# Shaping a minibinder against a DUF6383 domain

The surface this binder covers is built mostly from beta strands. An edge strand near the target's N-terminus offers its backbone for pairing, and nearby lies a patch of tyrosine, isoleucine and arginine side chains bordered by a short loop. The target is a DUF6383 domain-containing protein from Bacteroidota, and the sequence may be just one domain of it.

Target sequence: MLGGSVVTSEVKISPTTGLSTLAAEGIYVWGERGEISIEIPDSASERTAHIYNVSGMLARTLSLQGTEGQVAVPAGIYIVRIGTAIEKVVVR

Starting minibinder, 84 residues: QNKIYKIAEKFKKKLKKAAKDWFVAMEPSFDEDKGKYKFTIILFGEDRAFLFEFEADENDEKEIKKNFKEIEKKIKKIVKKYNQ

Modelled complex:
């Protein structure tokens, strides 16, 4: 806490049950060949997905107007964040 | 090249080293409502993730460096505690 203004949040991930922070909020993210697919509920307040690549930099941003969206990305491993919900996705 | 990108790259290397085999991502951004830069860092492990966020004025490099050093220290403690 010294240094004042860093806000830290912990998010637990349960790969055994298939529930993650994303799934608990009705958010589904998965990889398909050459793309990442996202599904959110109509009621979602957080509608922007931040997609980070293996180098740890933002690769893509997707703002959903409806309940579904897709974004083309090269094959690889990505971290997808929507609000405080975070999931790892593999794209082939 | 934006100065924020250079700062983010320098500290990304330090945070990745502190995180060992945990995944680290970071995103500098600009919060237009507050008129400040915002840094979002993700530490992603097997069974949990941590989100670190702070804001800083664009001319306050000392505060930015201090906050990144604080995050580095937190990452070292987290990785040691959870042993992934």
């Amino acid at each position: 806490m010294l240094g004042g203004s860093v806000v830290t949040s912990e998010v637990k991930i349960s790969p055994t049950t298939g529930l993650s922070t994303l799934a608990a909020e009705g958010i589904y993210v998965w990889g398909e060949r050459g793309e990442i697919s996202i599904e959110i509920p109509d009621s979602a307040s957080e509608r922007t997905a931040h997609i980070y690549n293996v180098s740890g930099m933002l690769a893509r941003t997707l703002s959903l107007q409806g309940t579904e969206g897709q974004v083309a990305v090269p094959a690889g491993i990505y971290i997808v964040r929507i609000g405080t919900a975070i999931e790892k996705v593999v794209v082939r | 090249q934006n100065k924020i990108y250079k700062i983010a790259e320098k500290f990304k290397k330090k945070l990745k080293k502190a995180a060992k085999d945990w995944f680290v991502a970071m995103e500098p951004s600009f919060d237009e409502d507050k008129g400040k830069y915002k840094f979002t860092i993700i530490l992603f492990g097997e069974d949990r993730a941590f989100l670190f966020e702070f804001e800083a004025d664009e001319n306050d490099e000392k505060e930015i460096k201090k906050n990144f050093k604080e995050i580095e220290k937190k990452i070292k403690k987290i990785v040691k505690k959870y042993n992934q």

The binder's third strand pairs with that edge strand, its first and second strands cover the patch, and its helices flank the site. Every structure and outcome here comes from computation, not measurement. Each mutant carries swaps in the binder and is compared with the parent sequence, the best design up to that point.

## Tyrosine in place of Phe52, aspartate in place of Phe54

What happens when these third-strand phenylalanines become more polar? The mutant is predicted to be strongly deleterious. In the parent sequence both rings rest against target Val6, and Phe52 also meets target Thr8. The mutant cannot be placed reliably on the target. A charge beside valine is a plausible cause, but the swaps are not separated.

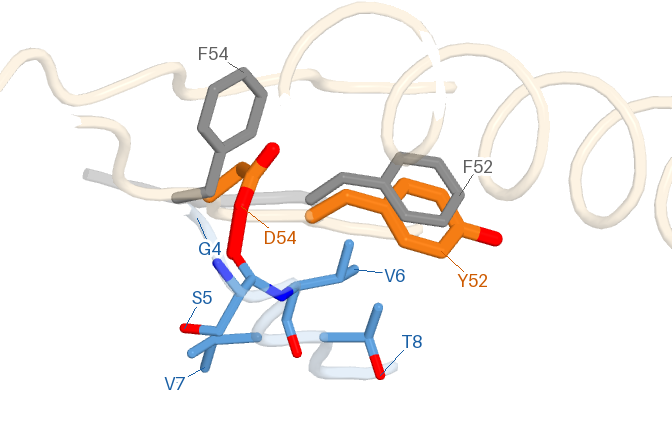
Tyrosine in place of Phe52 and aspartate in place of Phe54 near target Val6 and Thr8, with old side chains gray, new ones orange and target residues blue. Only one of the repeated predictions is pictured each time, with dashes for its possible hydrogen bonds; the text goes by what most predictions agree on, which may be fewer bonds.

## Methionine in place of Arg48

Can the third strand do without this positive charge? Predicted affinity is lower, so arginine stays. It forms a salt bridge with target Glu10, whereas methionine only grazes that stretch. The bridge seems to be worth more than any repulsion from nearby target Lys12.

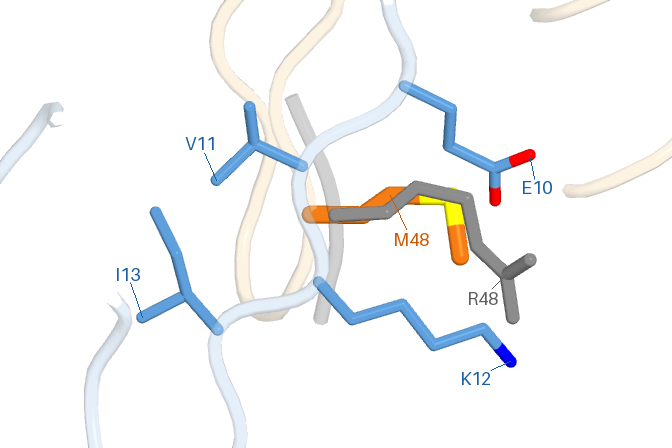
Methionine in place of Arg48, beside target Glu10 and Lys12.

## Aspartate in place of Glu46 and Glu53, lysine in place of Arg48, tyrosine in place of Phe50

Do conservative swaps in and beside the third strand make a difference? Together they are expected to hurt. In the parent sequence, Arg48 and Phe50 engage target Glu10, Glu53 pairs its backbone with target Val7, and Glu46 skims target Ile13. The mutant has no dependable modelled position, so contacts cannot identify the culprit.

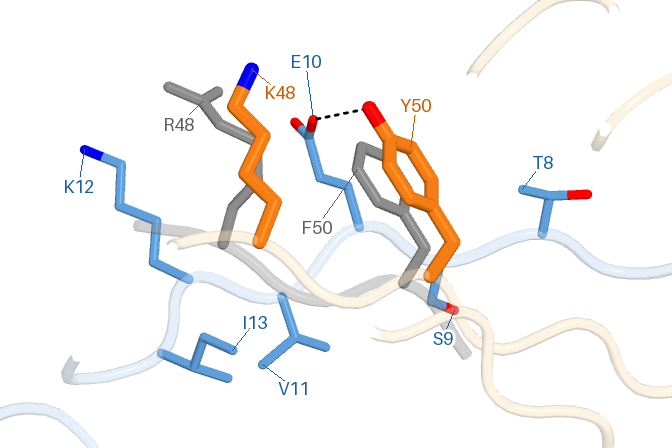
Lysine in place of Arg48 and tyrosine in place of Phe50, around target Glu10.

## Glutamine in place of Ala25

What does a longer, polar side chain do in the first strand? It comes out far behind in the prediction. Alanine's methyl group nestles against target Tyr52 and Gly56, right beside a backbone hydrogen bond from binder Met26 to that glycine. No convincing complex emerges with glutamine, which suggests there is little room here.

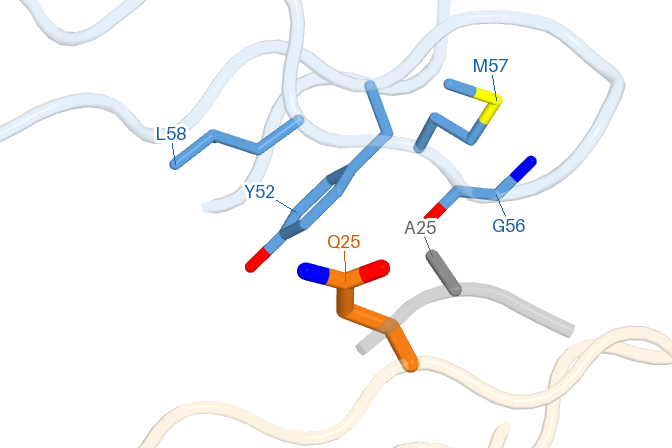
Glutamine in place of Ala25, facing target Tyr52 and Gly56.

## Methionine in place of Thr40, leucine in place of Asn67

And if polar residues in the second strand and second helix turn hydrophobic? The pair is predicted to be beneficial and enters the parent sequence. Methionine lies against target Arg81, which threonine hardly reaches. Leucine gives up asparagine's hydrogen bond to target Ser5 but sits against both that serine and target Val6. Added nonpolar contact probably accounts for the gain, though either swap could supply it.

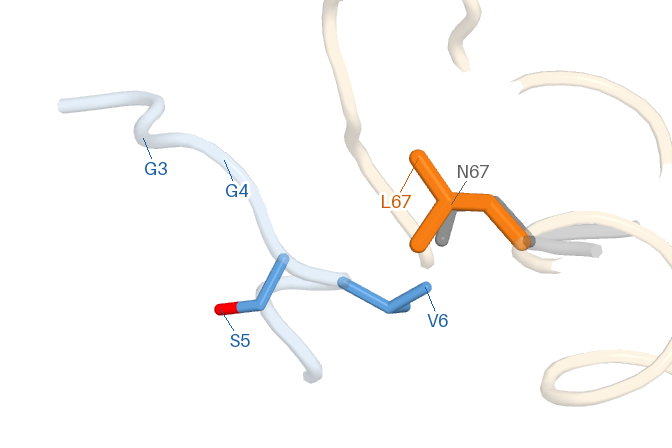
Leucine in place of Asn67, near target Ser5 and Val6.

## Glutamine in place of Glu27

Does charge matter in the first strand if shape is preserved? This swap is predicted to be deleterious. Glutamate hydrogen-bonds to target His50 and Tyr52 and forms a salt bridge with target Arg81. Glutamine keeps the bond to the tyrosine, loses the one to the histidine and offers the arginine only an uncharged hydrogen-bond partner. The site appears to prefer a carboxylate.

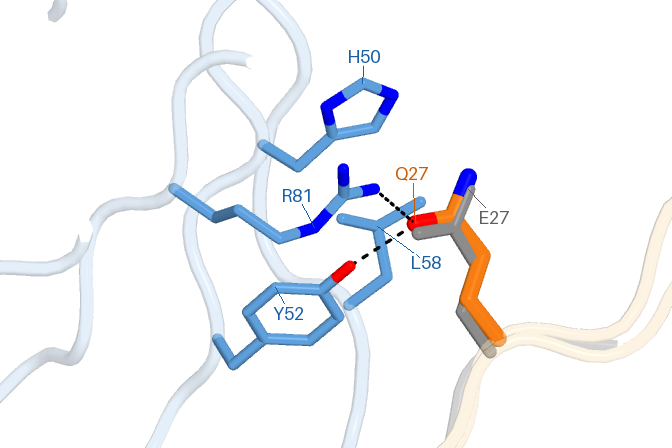
Glutamine in place of Glu27, among target His50, Tyr52 and Arg81.

## Methionine in place of Phe23, arginine in place of Lys74

How does the binder fare with a ring gone from its first strand and a larger cation on its second helix? It comes out behind in the prediction. Arginine makes hydrogen bonds to target Thr8 and the backbone of target Val6. Methionine retains the ring's contacts with target Val54, Gly56 and Ile79 but loses target Asn53. Giving up the broad aromatic face may outweigh the new bonds, although neither swap is tried alone.

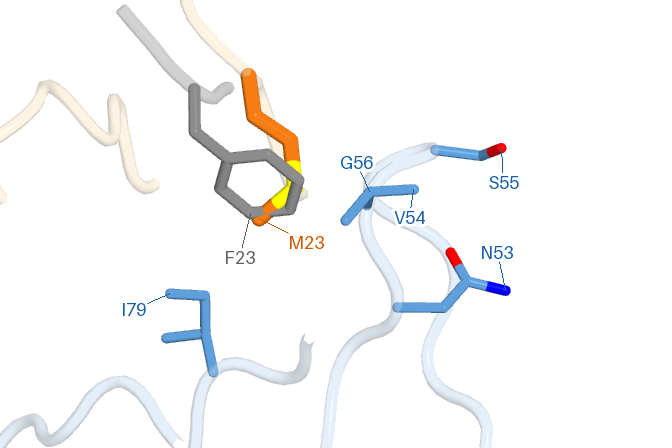
Methionine in place of Phe23, by target Asn53, Val54 and Ile79.

## Methionine in place of Phe52

Must this third-strand residue be aromatic? The swap is predicted to be neutral, and the parent sequence keeps phenylalanine. Methionine covers the same target residues, Val6 and Thr8, so a flexible hydrophobic chain apparently does the job about as well.

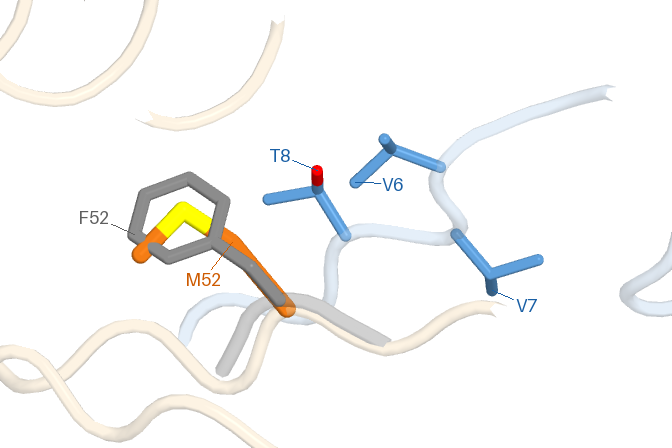
Methionine in place of Phe52, over target Val6 and Thr8.

## Alanine in place of Phe44

What follows from trimming a second-strand ring to a methyl group? The mutant's predicted affinity is lower. Phenylalanine spreads across target Ile13, Ile79, Ile86, Glu87 and Lys88, while alanine merely brushes Ile79. The likely cost is a hydrophobic patch left uncovered.

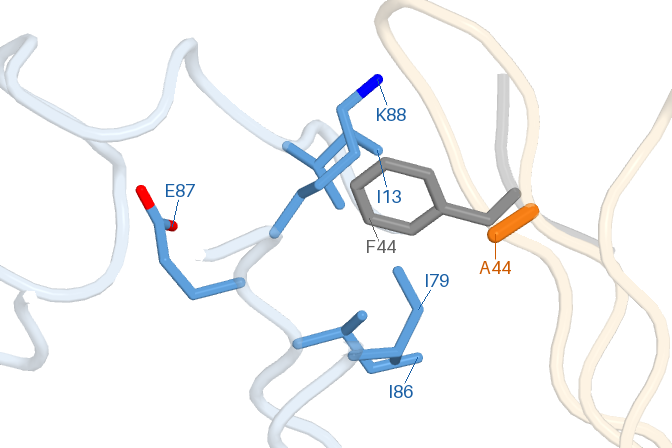
Alanine in place of Phe44, opposite target Ile13, Ile79 and Ile86.

## Leucine in place of Phe23, valine in place of Arg48 and Ile71, methionine in place of Glu55

What about nonaromatic, nonpolar side chains scattered across the interface? This combination is expected to hurt. Of the ring's partners, leucine keeps only target Val54, and binder Val48 touches target Glu10 without a salt bridge. Binder Val71 still meets target Val6, and binder Met55 scarcely reaches the target. The losses at positions 23 and 48 echo earlier mutants and are the likelier causes.

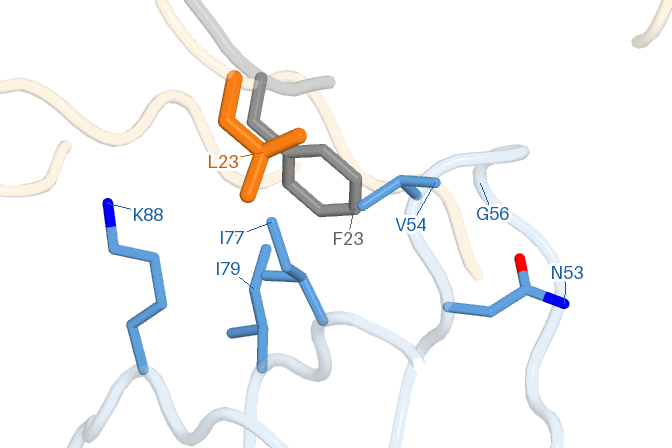
Leucine in place of Phe23, near target Val54 and Ile79.

## Glycine in place of Glu27, alanine in place of Phe52 and Lys74, aspartate in place of Leu67

Suppose several side chains shrink and the second helix gains an acid: what then? Predicted affinity is far lower, and the binding arrangement becomes uncertain. Glycine cannot reproduce glutamate's bonds to target His50, Tyr52 and Arg81, and target Val6 loses the large hydrophobic neighbours at binder positions 52 and 67. Binder Lys74, only in faint contact with target Thr8, probably matters less.

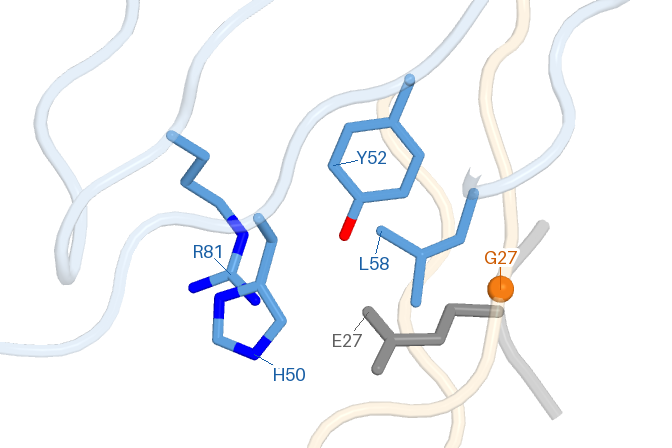
Glycine in place of Glu27, with target His50, Tyr52 and Arg81.

## Leucine in place of Glu53

Does the third strand accept a hydrophobic residue where it has an acid? The swap is predicted to be deleterious. The backbone hydrogen bond to target Val7 survives, and elsewhere binder Ile42 loses touch with target Ile86. The contacts at the swapped position do not explain the result.

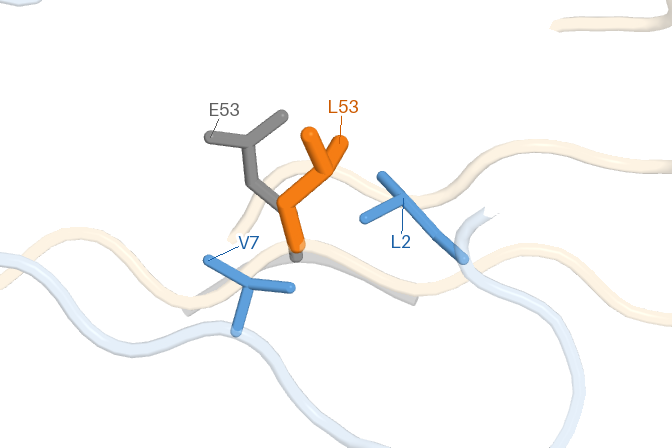
Leucine in place of Glu53, beside target Leu2 and Val7.

## Leucine in place of Lys12, alanine in place of Phe44, tyrosine in place of Ala49, methionine in place of Phe54

What if bulk is redistributed across the sheet while the first helix loses a charge? The mutant comes out ahead in the prediction, and all four swaps join the parent sequence.

Like alanine before it, binder Tyr49 pairs its backbone with target Val11 and touches target Ile86. It also lies against target Val11, Ile13 and Thr21, and hydrogen-bonds to that threonine and the backbone of target Thr84. Binder Leu12 settles onto target Gly56, which lysine only skims, and binder Met54 maintains contact with target Val6.

Binder Ala44, predicted to hurt on its own, again makes little contact. The tyrosine plausibly compensates by covering part of the same isoleucine patch, but this mutant cannot apportion the credit.

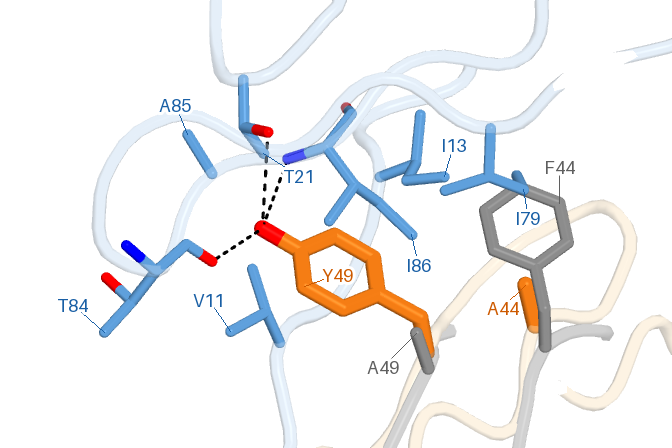
Tyrosine in place of Ala49 and alanine in place of Phe44, around target Ile13, Thr21, Thr84 and Ile86.

## Leucine in place of Lys16

Should another first-helix lysine become hydrophobic? The swap is expected to help and is carried forward. Lysine's hydrogen bond to the backbone of target Val54 disappears, leucine stays against target Ser55, and binder Phe23 gains contact with target Ile77. Perhaps leucine suits this loop because it has no charge to draw out of water on binding.

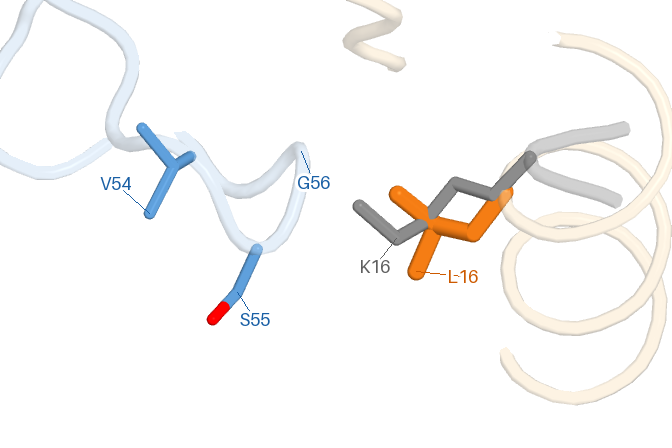
Leucine in place of Lys16, next to target Val54, Ser55 and Gly56.

## Phenylalanine in place of Leu12 and Tyr82, lysine in place of Leu16, alanine in place of Tyr49

What comes of undoing two recent swaps and putting a phenylalanine on each helix? Predicted affinity is much lower. Binder Ala49 keeps its backbone pairing but loses tyrosine's hydrogen bonds to target Thr21 and Thr84 and its contact with target Ile13. Binder Lys16 hardly meets target Ser55, and the phenylalanines touch what their predecessors do. With alanine at both binder positions 44 and 49, neither offers the isoleucine patch a ring, which may explain much of the drop.

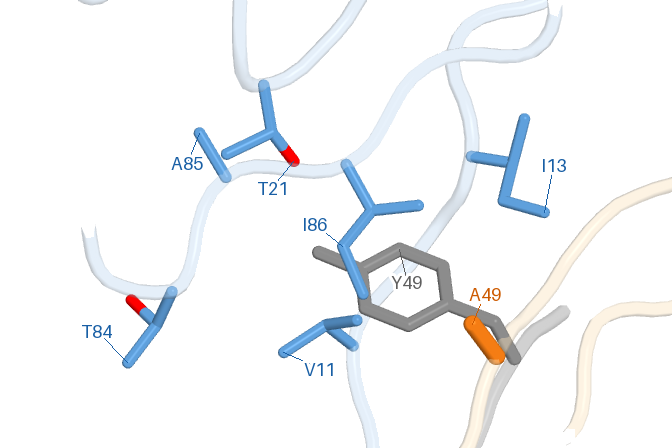
Alanine in place of Tyr49, with target Ile13, Thr21 and Thr84.

## Tyrosine in place of Phe23, methionine in place of Ala25

Can the first strand carry more bulk? The pair is predicted to be strongly deleterious. Phenylalanine lies along target Tyr52 to Val54 and Ile77 to Ile79, whereas tyrosine meets only target Ile79 and Lys88. Methionine keeps target Tyr52 but trades target Gly56 for Ile79, and far away binder Glu55 loses its backbone pairing with target Ser5. Crowding at position 25 would fit the earlier glutamine result, though the new hydroxyl may contribute.

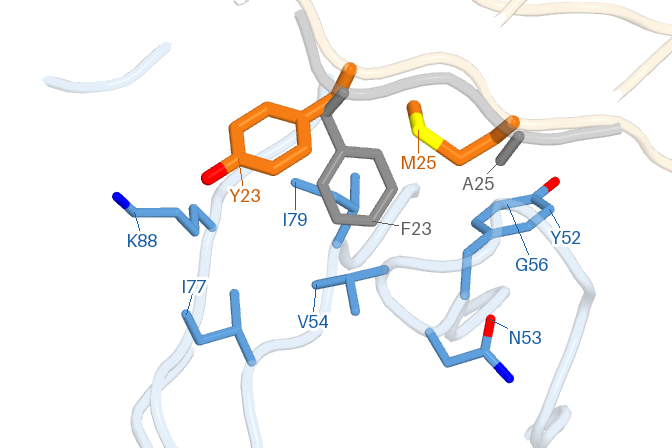
Tyrosine in place of Phe23 and methionine in place of Ala25, near target Tyr52, Gly56 and Ile79.

## Lysine in place of Leu51, leucine in place of Glu53, valine in place of Leu67, methionine in place of Ile71

How does reworking the third strand and second helix together turn out? It is expected to hurt badly. In the parent sequence, Leu51 and Glu53 pair with the target's edge strand, Leu51 also leans on target Thr84, and Leu67 and Ile71 flank target Val6. The mutant yields no trustworthy complex, so the cause is unresolved, although leucine at position 53 is already predicted to hurt alone.

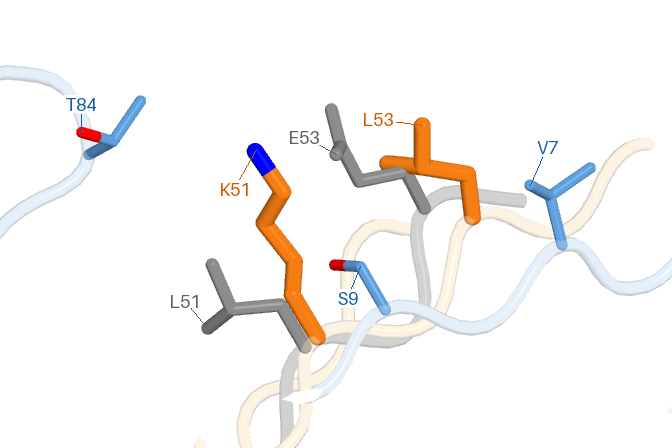
Lysine in place of Leu51 and leucine in place of Glu53, by target Val7, Ser9 and Thr84.

## Tyrosine in place of Ile71

Does an aromatic ring suit this spot on the second helix? The mutant comes out far behind in the prediction. Tyrosine still touches target Val6, but binder Met54 loses that valine, binder Glu63 its hydrogen bond to the backbone of target Gly4, and binder Met40 its contact with target Arg81. The ring probably pushes its neighbours out of position.

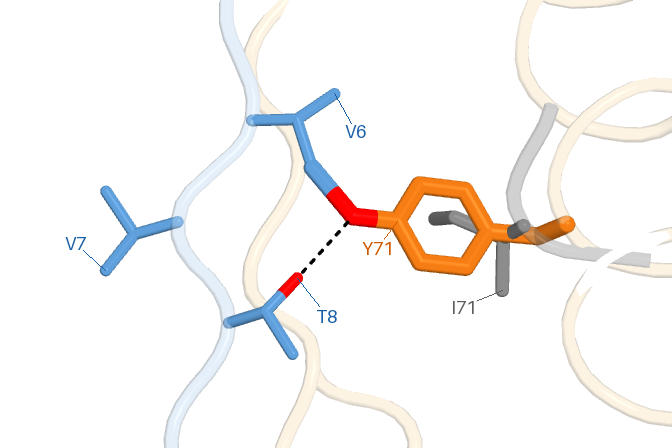
Tyrosine in place of Ile71, near target Val6 and Thr8.

## What this target wants from a binder

The best design overall: QNKIYKIAEKFLKKLLKAAKDWFVAMEPSFDEDKGKYKFMIILAGEDRYFLFEMEADENDEKEIKKLFKEIEKKIKKIVKKYNQ

It comes out far ahead of the start in the prediction, with a confidently modelled interface. It carries leucine in place of Lys12, Lys16 and Asn67, methionine in place of Thr40 and Phe54, alanine in place of Phe44, and tyrosine in place of Ala49.

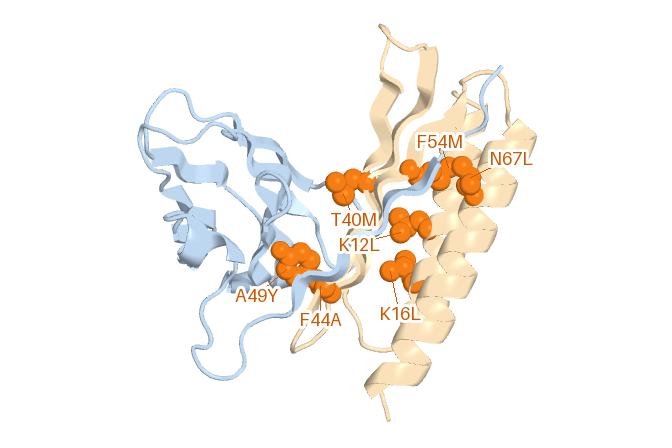
The whole final complex, with the target pale blue, the binder pale orange and side chains that differ from the start as orange spheres.

The predictions favor a binder whose residues 47 to 55 pair along the target's edge strand, with hydrophobic side chains at binder positions 52, 54, 67 and 71 around target Val6. They favor a ring over target Ile13 and Ile86, supplied by Tyr49 in the best design and by Phe44 at the start. Against the target's Tyr52 to Gly56 stretch, the preferred binder has phenylalanine at 23, a small alanine at 25 and leucines at 12 and 16. Charge is favored where it has a partner: binder Glu27 with target Arg81, and binder Arg48 with target Glu10.

The predictions argue against neutralizing either salt bridge, enlarging binder position 25, placing tyrosine at 71 or leucine at 53, and leaving both 44 and 49 small. Aspartate at binder position 54 or 67 and replacements for binder Phe23 also look unfavorable, though that evidence comes only from mutants with several swaps.